# Reading a minibinder's interface with a MarR-type protein

A tyrosine sits midway along an exposed strand of the target, a bacterial HTH marR-type domain-containing protein. A 93-residue minibinder lies against this strand and the neighboring helix.

Target sequence: MLNDIYKNEIINAWVEDNEPVDLIEKRYKNISNIVDGMYDFVLSFSYYYTVRRDYGTGKKYTMIEMHILTDIYDNENITVSALAKKWNRTSSAISQIVHRLIKWGLVYKEVNEADGKVFFLHTTEKAKKTVLSHKAYDNRDNVKTRKKLLETFTVDEMVAFDKILKAYTDILEKNNSKNKPL

Starting binder: GPLTEDEQKEKARLLAVDFLENPTDEELAALDKALANAKIDGDTVIVAAEIKDDDTGKLIVLYVLQTTDGRVIITATDKDDDVDPLDLLGLNN

The two are predicted to dock like this:
């Protein structure tokens, strides 16, 4: 079924700019059988991303809060701007997360110039336990999830999936660079 | 040249106001009290303002530290954590 969709609707198709309505609707329906899986994954991961979890510290955090804390721990003198670029978020959105991390005593800001416009971010000593607990949690969760998928798929299929994800992400990032907000 | 104590306090005030964004009158009063009671440890001016965290409703202590080499450091702790701010940041020694 999916092999036929790829053969007929991708490999052998040529899409013109002014196609009739019936052809547009038919192509859309057939191609949706391929792309809907990606939309479902993105929606599910977005929910997973926002859920607060206990990463072994007794306090709950979102996934993004812990990943930003970990990035600050692993990258001395990182800035809000660098984090915003990495996470494809506005500087304002990253600043709000960093603000919470500071209030929780996990991060501090440092300025060494009179200008005061660039702040370096650092983890506090309190944060070390939190970062290590998050890393351990992620290791366990990622290994468990990969083992579950390997009950159905081969290692070669899992490696191909990882390569395709990287390639697809690269395509999207190139397109996003051409269509950056005005 | 090196900052005077008054210059260190004014810089600390400006950074605390920036961190708080649109501070309430209560937050401004807490900051004014903290500046009046600022501690000096070696060449570091330490401002510690007790403020209410809007997200949790709990009291935190907002620290602003101005060091001898011109660094300004801003951080916070829970009020109940009786912690030396220099130890918190690893700046002792």
């Amino acid at each position: 079924m999916l092999n036929d969709i790829y053969k007929n609707e991708i490999i052998n198709a040529w899409v013109e700019d002014n196609e009739p309505v019936d052809l547009i609707e038919k192509r859309y329906k057939n191609i949706s059988n391929i792309v809907d899986g990606m939309y479902d994954f993105v929606l599910s991961f977005s929910y997973y991303y926002t859920v607060r979890r206990d990463y072994g510290t007794g306090k709950k955090y979102t996934m993004i809060e812990m990943h930003i804390l970990t990035d600050i721990y692993d990258n001395e003198n990182i800035t809000v701007s660098a984090l915003a670029k990495k996470w494809n978020r506005t500087s304002s959105a990253i600043s709000q997360i960093v603000h919470r991390l500071i209030k929780w005593g996990l991060v501090y800001k440092e300025v060494n110039e009179a200008d005061g416009k660039v702040f370096f971010l650092h983890t506090t000593e309190k944060a070390k336990k939190t970062v290590l607990s998050h890393k351990a949690y992620d290791n366990r969760d990622n290994v468990k999830t990969r083992k579950k998928l390997l009950e159905t798929f081969t290692v070669d299929e899992m490696v191909a999936f990882d390569k395709i994800l990287k390639a697809y992400t690269d395509i999207l990032e190139k397109n996003n660079s051409k269509n950056k907000p005005l | 040249g090196p900052l005077t104590e008054d210059e260190q306090k004014e810089k600390a005030r400006l950074l605390a106001v920036d961190f708080l964004e649109n501070p309430t009158d209560e937050e401004l009063a807490a900051l004014d009290k903290a500046l009046a009671n600022a501690k000096i440890d070696g060449d570091t001016v330490i401002v510690a303002a007790e403020i209410k965290d809007d997200d949790t409703g709990k009291l935190i202590v907002l620290y602003v530290l101005q060091t001898t080499d011109g660094r300004v450091i801003i951080t916070a702790t829970d009020k109940d954590d009786d912690v030396d701010p220099l130890d918190l940041l690893g700046l002792n020694n």

All structures and binding effects here come from computation, not experiment. Each variant adds binder mutations to the working design, the best so far, and is compared with it.

## 1. I60P and L88V

I60 on strand 3 grazes target K103, and L88 on helix 3 rests against target T124. Is the I60P/L88V variant a weaker or stronger partner?

Prediction: Much weaker, it appears. No reliable binding arrangement emerges, and both mutations are dropped. Proline may disrupt the strand, though its effect is not isolated.

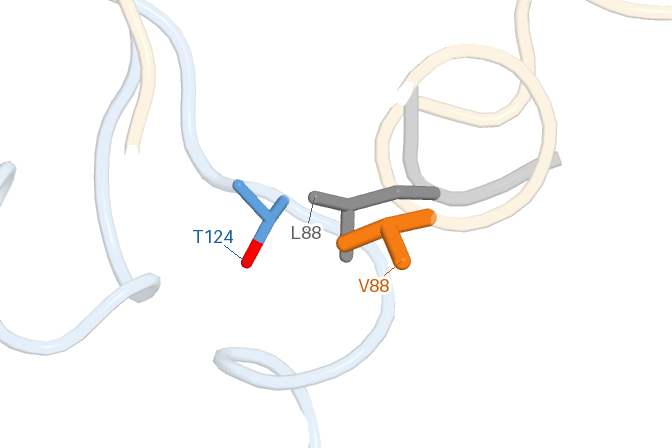
L88V beside target T124, with the old side chain gray, the new one orange and target residues blue. Throughout, dashed lines are the polar contacts of just the one model drawn; the text follows the consensus of the predictions, so the two can differ.

## 2. F19L and L89S

F19 on helix 1 lies against target H99, I102 and K103, while L89 on helix 3 meets the target's tyrosine, Y108. True or false: F19L with L89S strengthens binding.

Prediction: True, modelled binding improves, and both carry forward. L19 keeps those contacts and adds a backbone hydrogen bond to target H99. S89 leaves target Y108, and binder D53 loses its salt bridge to target K103. The binder shifts, and the contacts alone do not explain the gain.

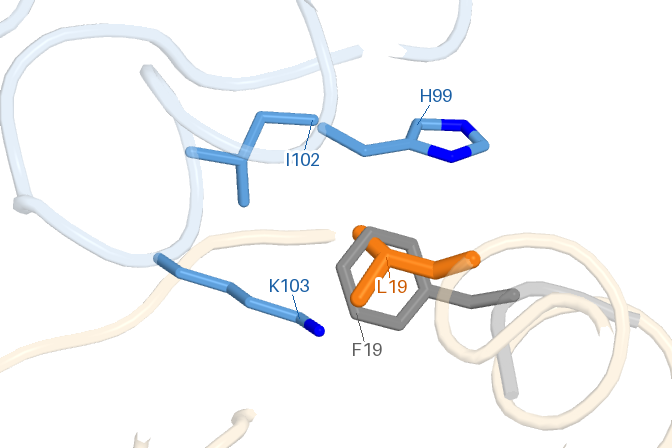
F19L with target H99, I102 and K103.

## 3. S89V

S89 has no lasting target contact. Is S89V expected to strengthen or weaken binding?

Prediction: Strengthen it, so V89 joins the working design. Valine meets target Y108, whose ring probably prefers a nonpolar neighbor. As the binder shifts, its K11 and G70 reach target E113 and its D81 pairs with target K126, although L19 leaves target K103.

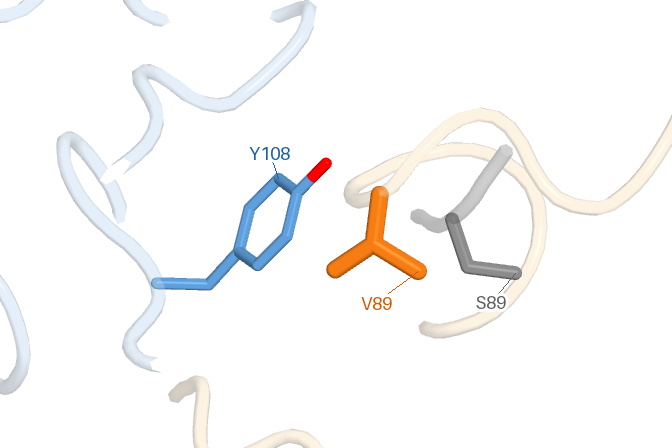
S89V beside target Y108, with the old binder laid onto the new pose.

## 4. K11T and V89I

K11 on helix 1 leans on target E113, and V89 on target Y108. Could K11T with V89I boost affinity?

Prediction: No, binding likely falls, and neither is kept. I89 still meets the tyrosine, but T11 loses the glutamate, suggesting that the long, positive lysine is missed.

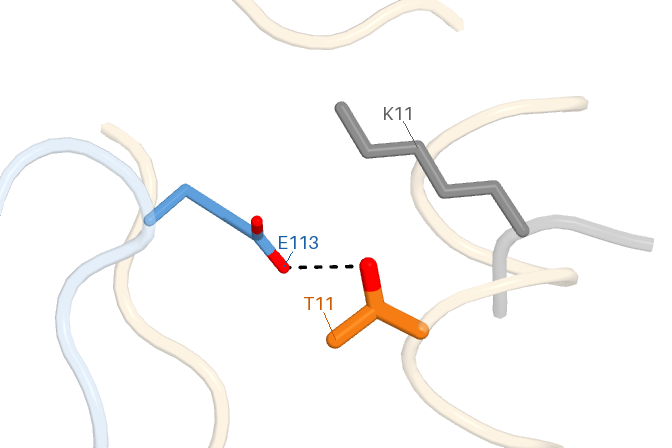
K11T beside target E113, with the old binder laid onto the new pose.

## 5. L19E and L20R

Neither L19 nor L20 on helix 1 now touches the target consistently. What are L19E and L20R likely to do to binding?

Prediction: Likely diminish it sharply. No dependable complex forms, and both leucines stay. Replacing two nonpolar side chains with charged ones may disturb the helix's packing.

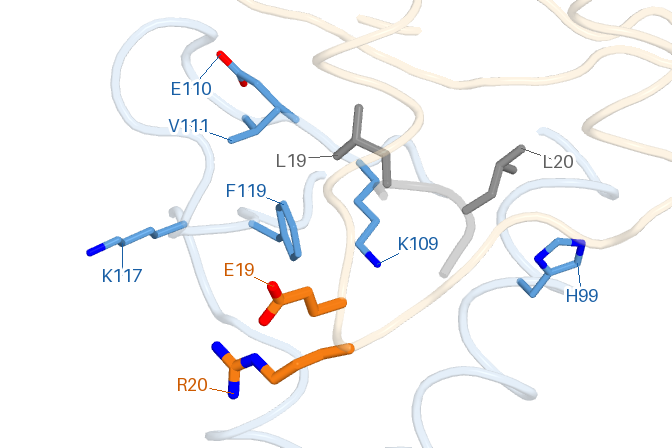
L19E and L20R laid onto the earlier pose, with target H99, K109, E110, V111, K117 and F119.

## 6. T75D and D81Y

T75 on strand 4 contacts target Y108, and loop residue D81 forms a salt bridge with target K126. With T75D and D81Y, is binding tightened or loosened?

Prediction: Greatly loosened, by the look of it. The binder finds no convincing placement, and the pair is discarded. A charge beside the ring, removal of the bridging aspartate, or both could be responsible.

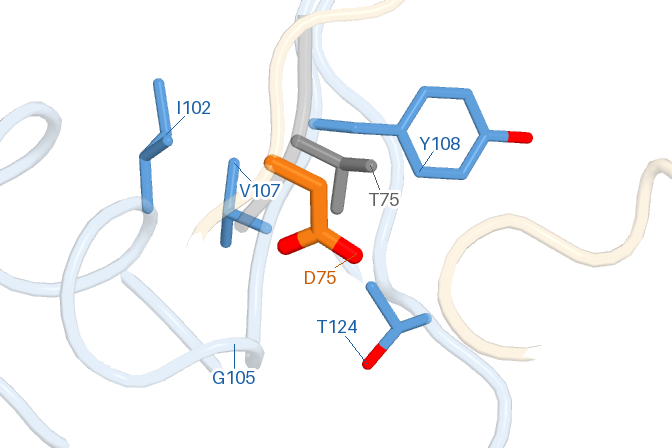
T75D with target I102, G105, V107, Y108 and T124.

## 7. E21Q, V72A and I74M

Loop residue E21 has no regular target partner. On strand 4, V72 and I74 make backbone hydrogen bonds with target V111 and K109, and V72 also nestles against target V111 and E113. Is the E21Q/V72A/I74M variant a weaker or stronger partner?

Prediction: Weaker, it appears, so it is set aside. The backbone bonds survive, and Q21 reaches target S95, K109 and F119. Losing the valine's packing and contacts from binder K11, R71 and D81 may outweigh the gains.

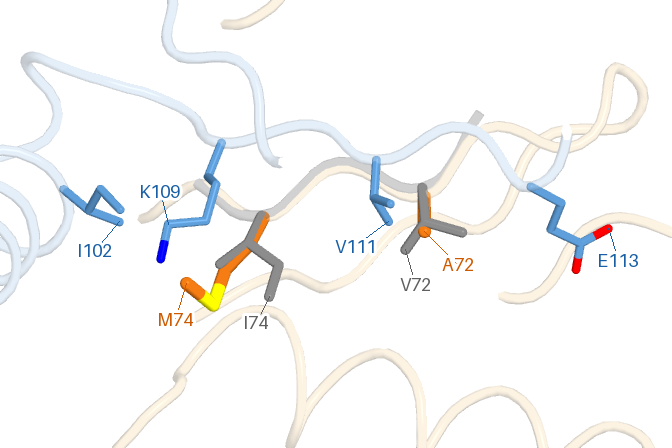
V72A and I74M with target I102, K109, V111 and E113.

## 8. T75W

T75 sits against target Y108. True or false: T75W strengthens binding.

Prediction: False; computed binding weakens, and threonine stays. W75 still meets the tyrosine, but binder R71 stops packing against target E110. The bulky ring may nudge the paired strands out of their best fit.

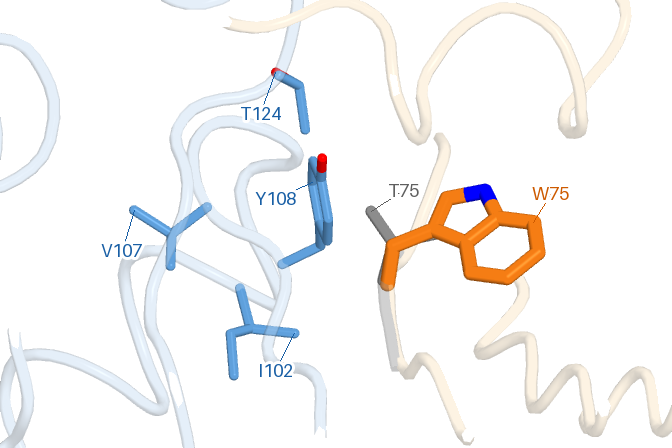
T75W with target I102, V107, Y108 and T124.

## 9. A76T

A76 on strand 4 tucks against target I102 and K103. Is A76T expected to strengthen or weaken binding?

Prediction: Weaken it substantially, so alanine stays. T76 keeps both contacts and hydrogen bonds to the backbone of target I102, K103 and G105, while binder K11 loses target E113. The space is probably too tight for a branched side chain, despite the added bonds.

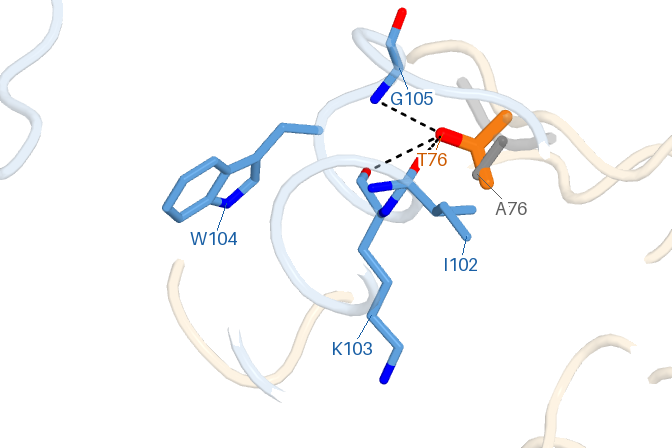
A76T with target I102, K103, W104 and G105.

## 10. L15Y, L19F and V72A

L15 and L19 on helix 1 lack stable target contacts, while V72 touches target V111 and E113. Could L15Y, L19F and V72A boost affinity?

Prediction: Yes, they likely do, and all three enter the working design. Y15 lies against target V111 and F119, F19 covers target H99, I102 and K103, and binder D53 regains its salt bridge. A72 keeps only its backbone bond. The two rings plausibly bridge gaps that the leucines leave open.

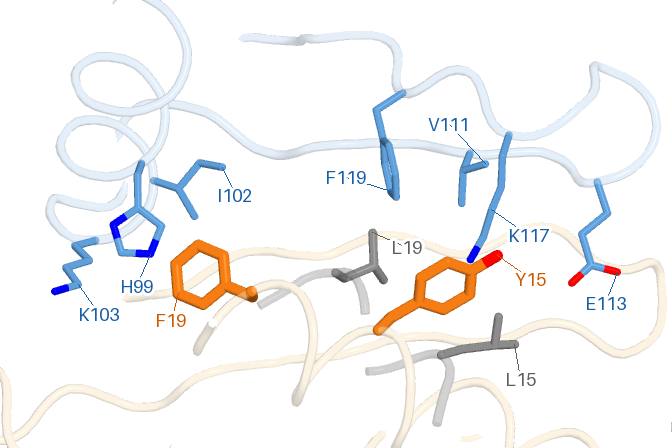
L19F and L15Y near target H99, I102, K103, V111 and F119, with the old binder laid onto the new pose.

## 11. F19K, D69R and A72M

F19 covers the target helix, loop residue D69 brushes target N112, and A72 pairs with target V111. What are F19K, D69R and A72M likely to do to binding?

Prediction: Likely diminish it greatly, and none is kept. K19 moves to target V111 and G116, R69 skims target E113, and M72 meets target V111 and F119. Binder K11 and Y15 both lose contacts. Leaving the helix and crowding Y15 may each contribute.

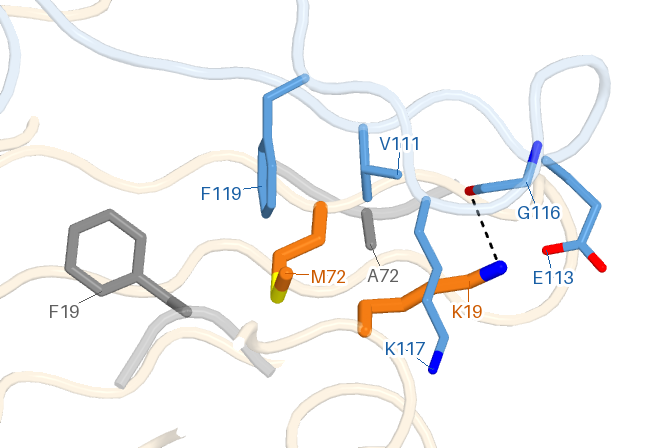
F19K and A72M near target V111, E113, G116 and F119, with the old binder laid onto the new pose.

## 12. Y15I and A72S

Y15 spans target V111 and F119, and A72 bonds to that valine's backbone. With Y15I and A72S, is binding tightened or loosened?

Prediction: Loosened, it seems, so both are dropped. S72 preserves the backbone bond, but I15 reaches only target F119, and binder A76 loses target I102. Isoleucine's shorter reach is one plausible cause.

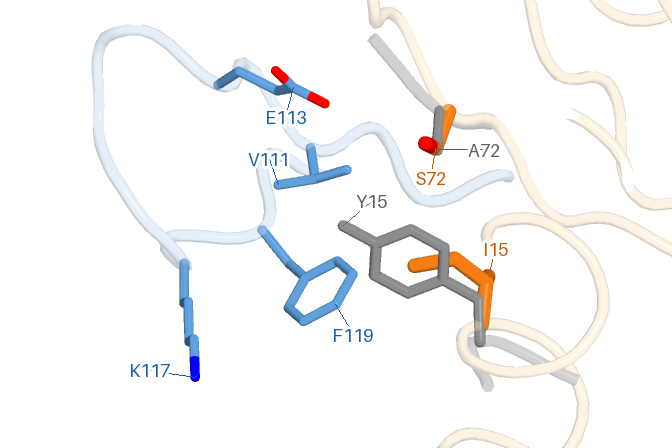
Y15I and A72S with target V111, E113, K117 and F119.

## 13. Y15I, I74P and A76G

Y15 and I74 both touch target F119, I74 bonds to the backbone of target K109, and A76 meets target I102. Is the Y15I/I74P/A76G variant a weaker or stronger partner?

Prediction: Far weaker, it appears, and the working design stands. I15 disengages and P74 loses the strand pairing, although G76 bonds to the backbone of target I102 and G105. Proline lacks the amide hydrogen used in pairing, making it a likely contributor.

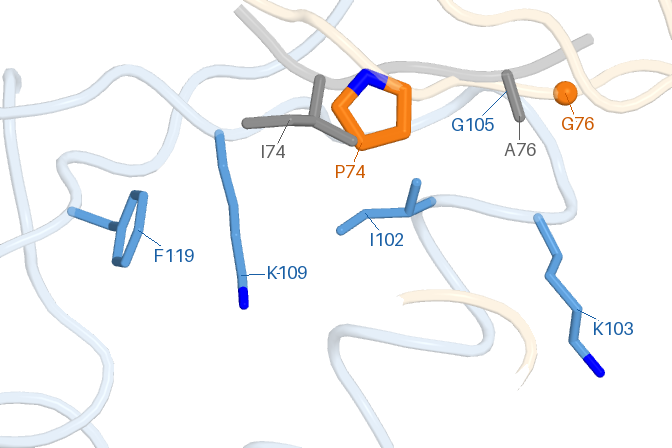
A76G and I74P with target I102, K103, G105, K109 and F119.

## 14. A36D, V89L and L91F

V89 contacts target Y108, while A36 on helix 2 and loop residue L91 have no lasting target partners. True or false: A36D, V89L and L91F together strengthen binding.

Prediction: False; modelled binding is essentially unchanged, and none is adopted. L89 keeps the packing without valine's backbone hydrogen bond, F91 grazes the same tyrosine, and D36 stays clear. The ring seems to accept several aliphatic neighbors.

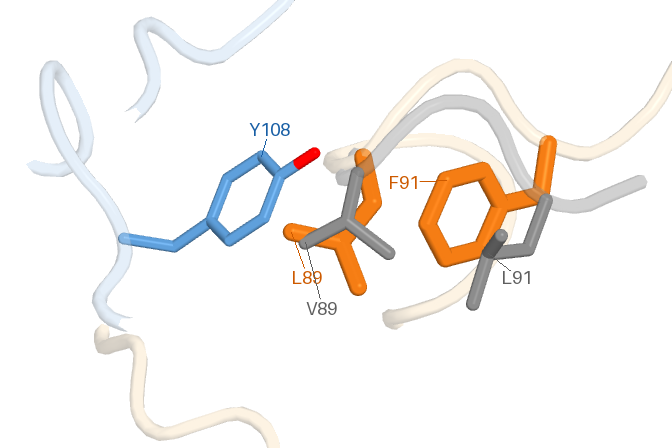
V89L and L91F beside target Y108.

## 15. D69Q and L88I

D69 brushes target N112, while L88 touches target T124 and bonds to the backbone of target E125. Are D69Q and L88I expected to strengthen or weaken binding?

Prediction: Neither; computed binding stays about the same, and the working design remains. Q69 and I88 reproduce those contacts, probably because one is peripheral and the other a conservative swap.

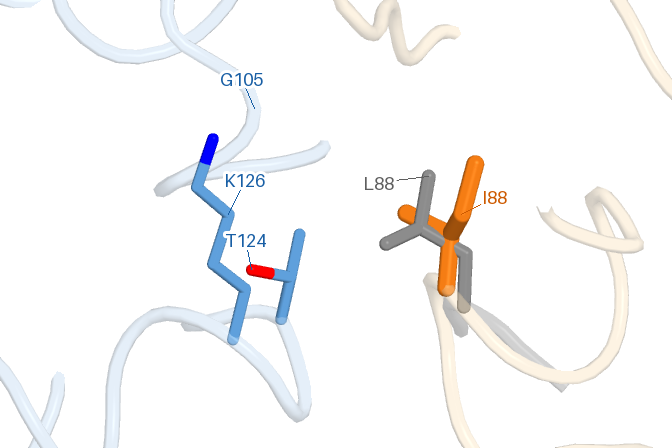
L88I with target G105, T124 and K126.

## 16. F19T, R71L and I73W

F19 covers the target helix. On strand 4, R71 forms a salt bridge with target E110, and I73 touches target Y108 and E110. Could F19T, R71L and I73W boost affinity?

Prediction: No, binding likely stays level, and none carries forward. T19 retains only target H99, L71 meets target N112, and W73 keeps both partners. New contacts from binder Y15, D18 and E21 may offset the lost packing and salt bridges.

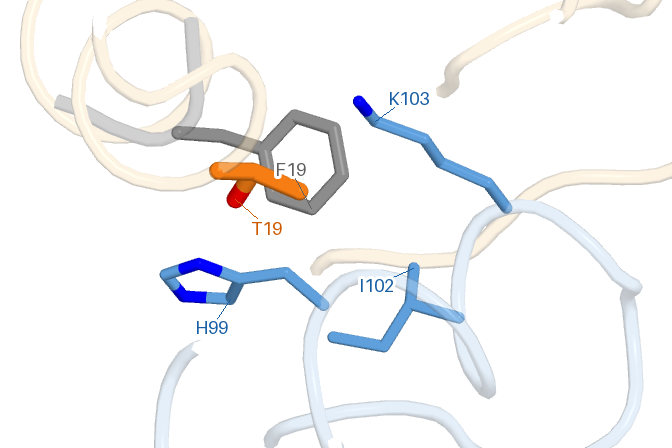
F19T with target H99, I102 and K103.

## 17. I60R, R71E and A76G

I60, R71 and A76 contact target K103, E110 and I102, respectively. What are I60R, R71E and A76G likely to do to binding?

Prediction: Likely diminish it severely, so all are discarded. E71 sits near negative target E110, R60 lies against positive target K103, and G76 trades packing for a backbone bond. Charge repulsion is a reasonable suspect.

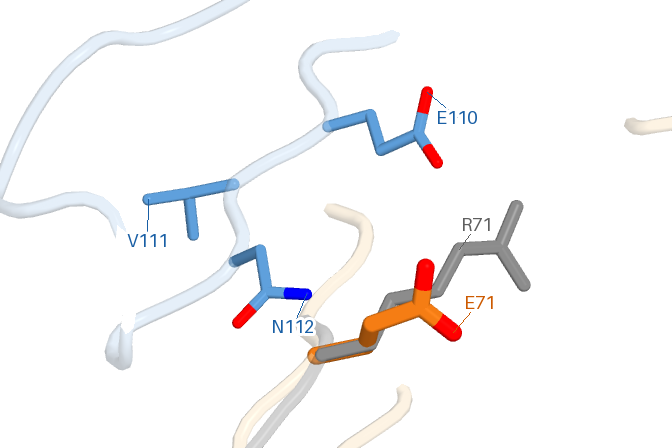
R71E with target E110, V111 and N112.

## 18. K11V and D53E

K11 forms a salt bridge with target E113, as D53 on strand 2 does with target K103. With K11V and D53E, is binding tightened or loosened?

Prediction: Greatly loosened, by the look of it, and neither is kept. V11 loses contact, and E53 only skims target K103 and W104. Losing both bridges probably matters, and the longer glutamate may fit poorly despite its unchanged charge.

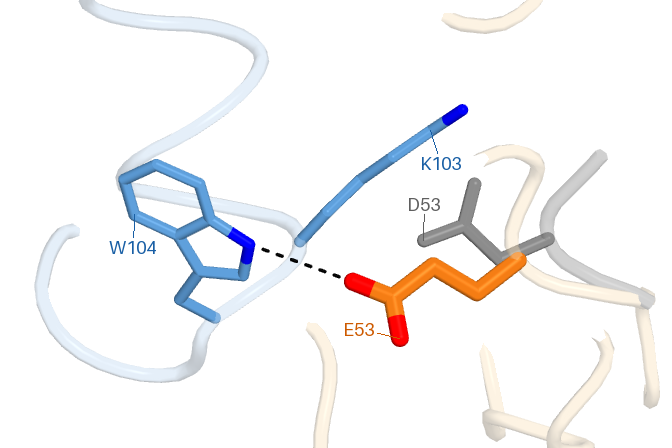
D53E with target K103 and W104.

## What this target wants

Variant 10 is the best overall, predicted to bind far better than the start. Its net mutations are L15Y, V72A and L89V.

Final binder: GPLTEDEQKEKARLYAVDFLENPTDEELAALDKALANAKIDGDTVIVAAEIKDDDTGKLIVLYVLQTTDGRAIITATDKDDDVDPLDLVGLNN

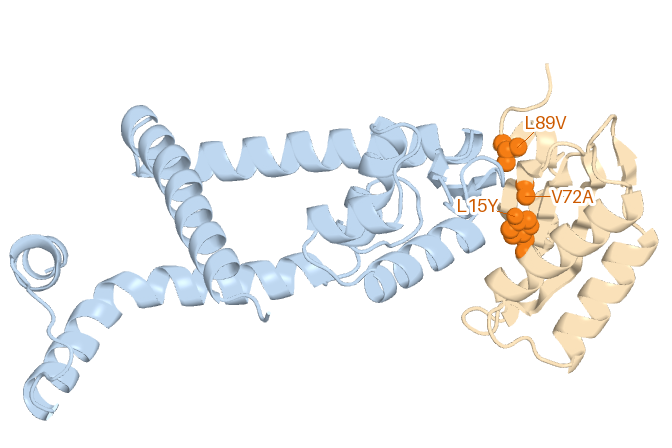
The final complex, with the target pale blue, the binder pale orange and side chains that differ from the start as orange spheres.

The predictions favor a binder strand whose positions 70, 72 and 74 pair with the backbone of target E113, V111 and K109. Around target Y108, they favor nonpolar side chains at binder 73 and 89 and a modest threonine at 75, with a small alanine at 76 beside the target helix.

Aromatic residues at binder 15 and 19 suit target V111, F119 and the helix, although threonine at 19 is tolerated in one combination. Binder K11, R71, D53 and D81 supply complementary charges for target E113, E110, K103 and K126.

The predictions disfavor extra bulk at binder 75 or 76. Less certainly, since these mutations come in groups, they also disfavor proline in the strands, charge at 19 or 75, shortening K11, and like charges facing across the interface.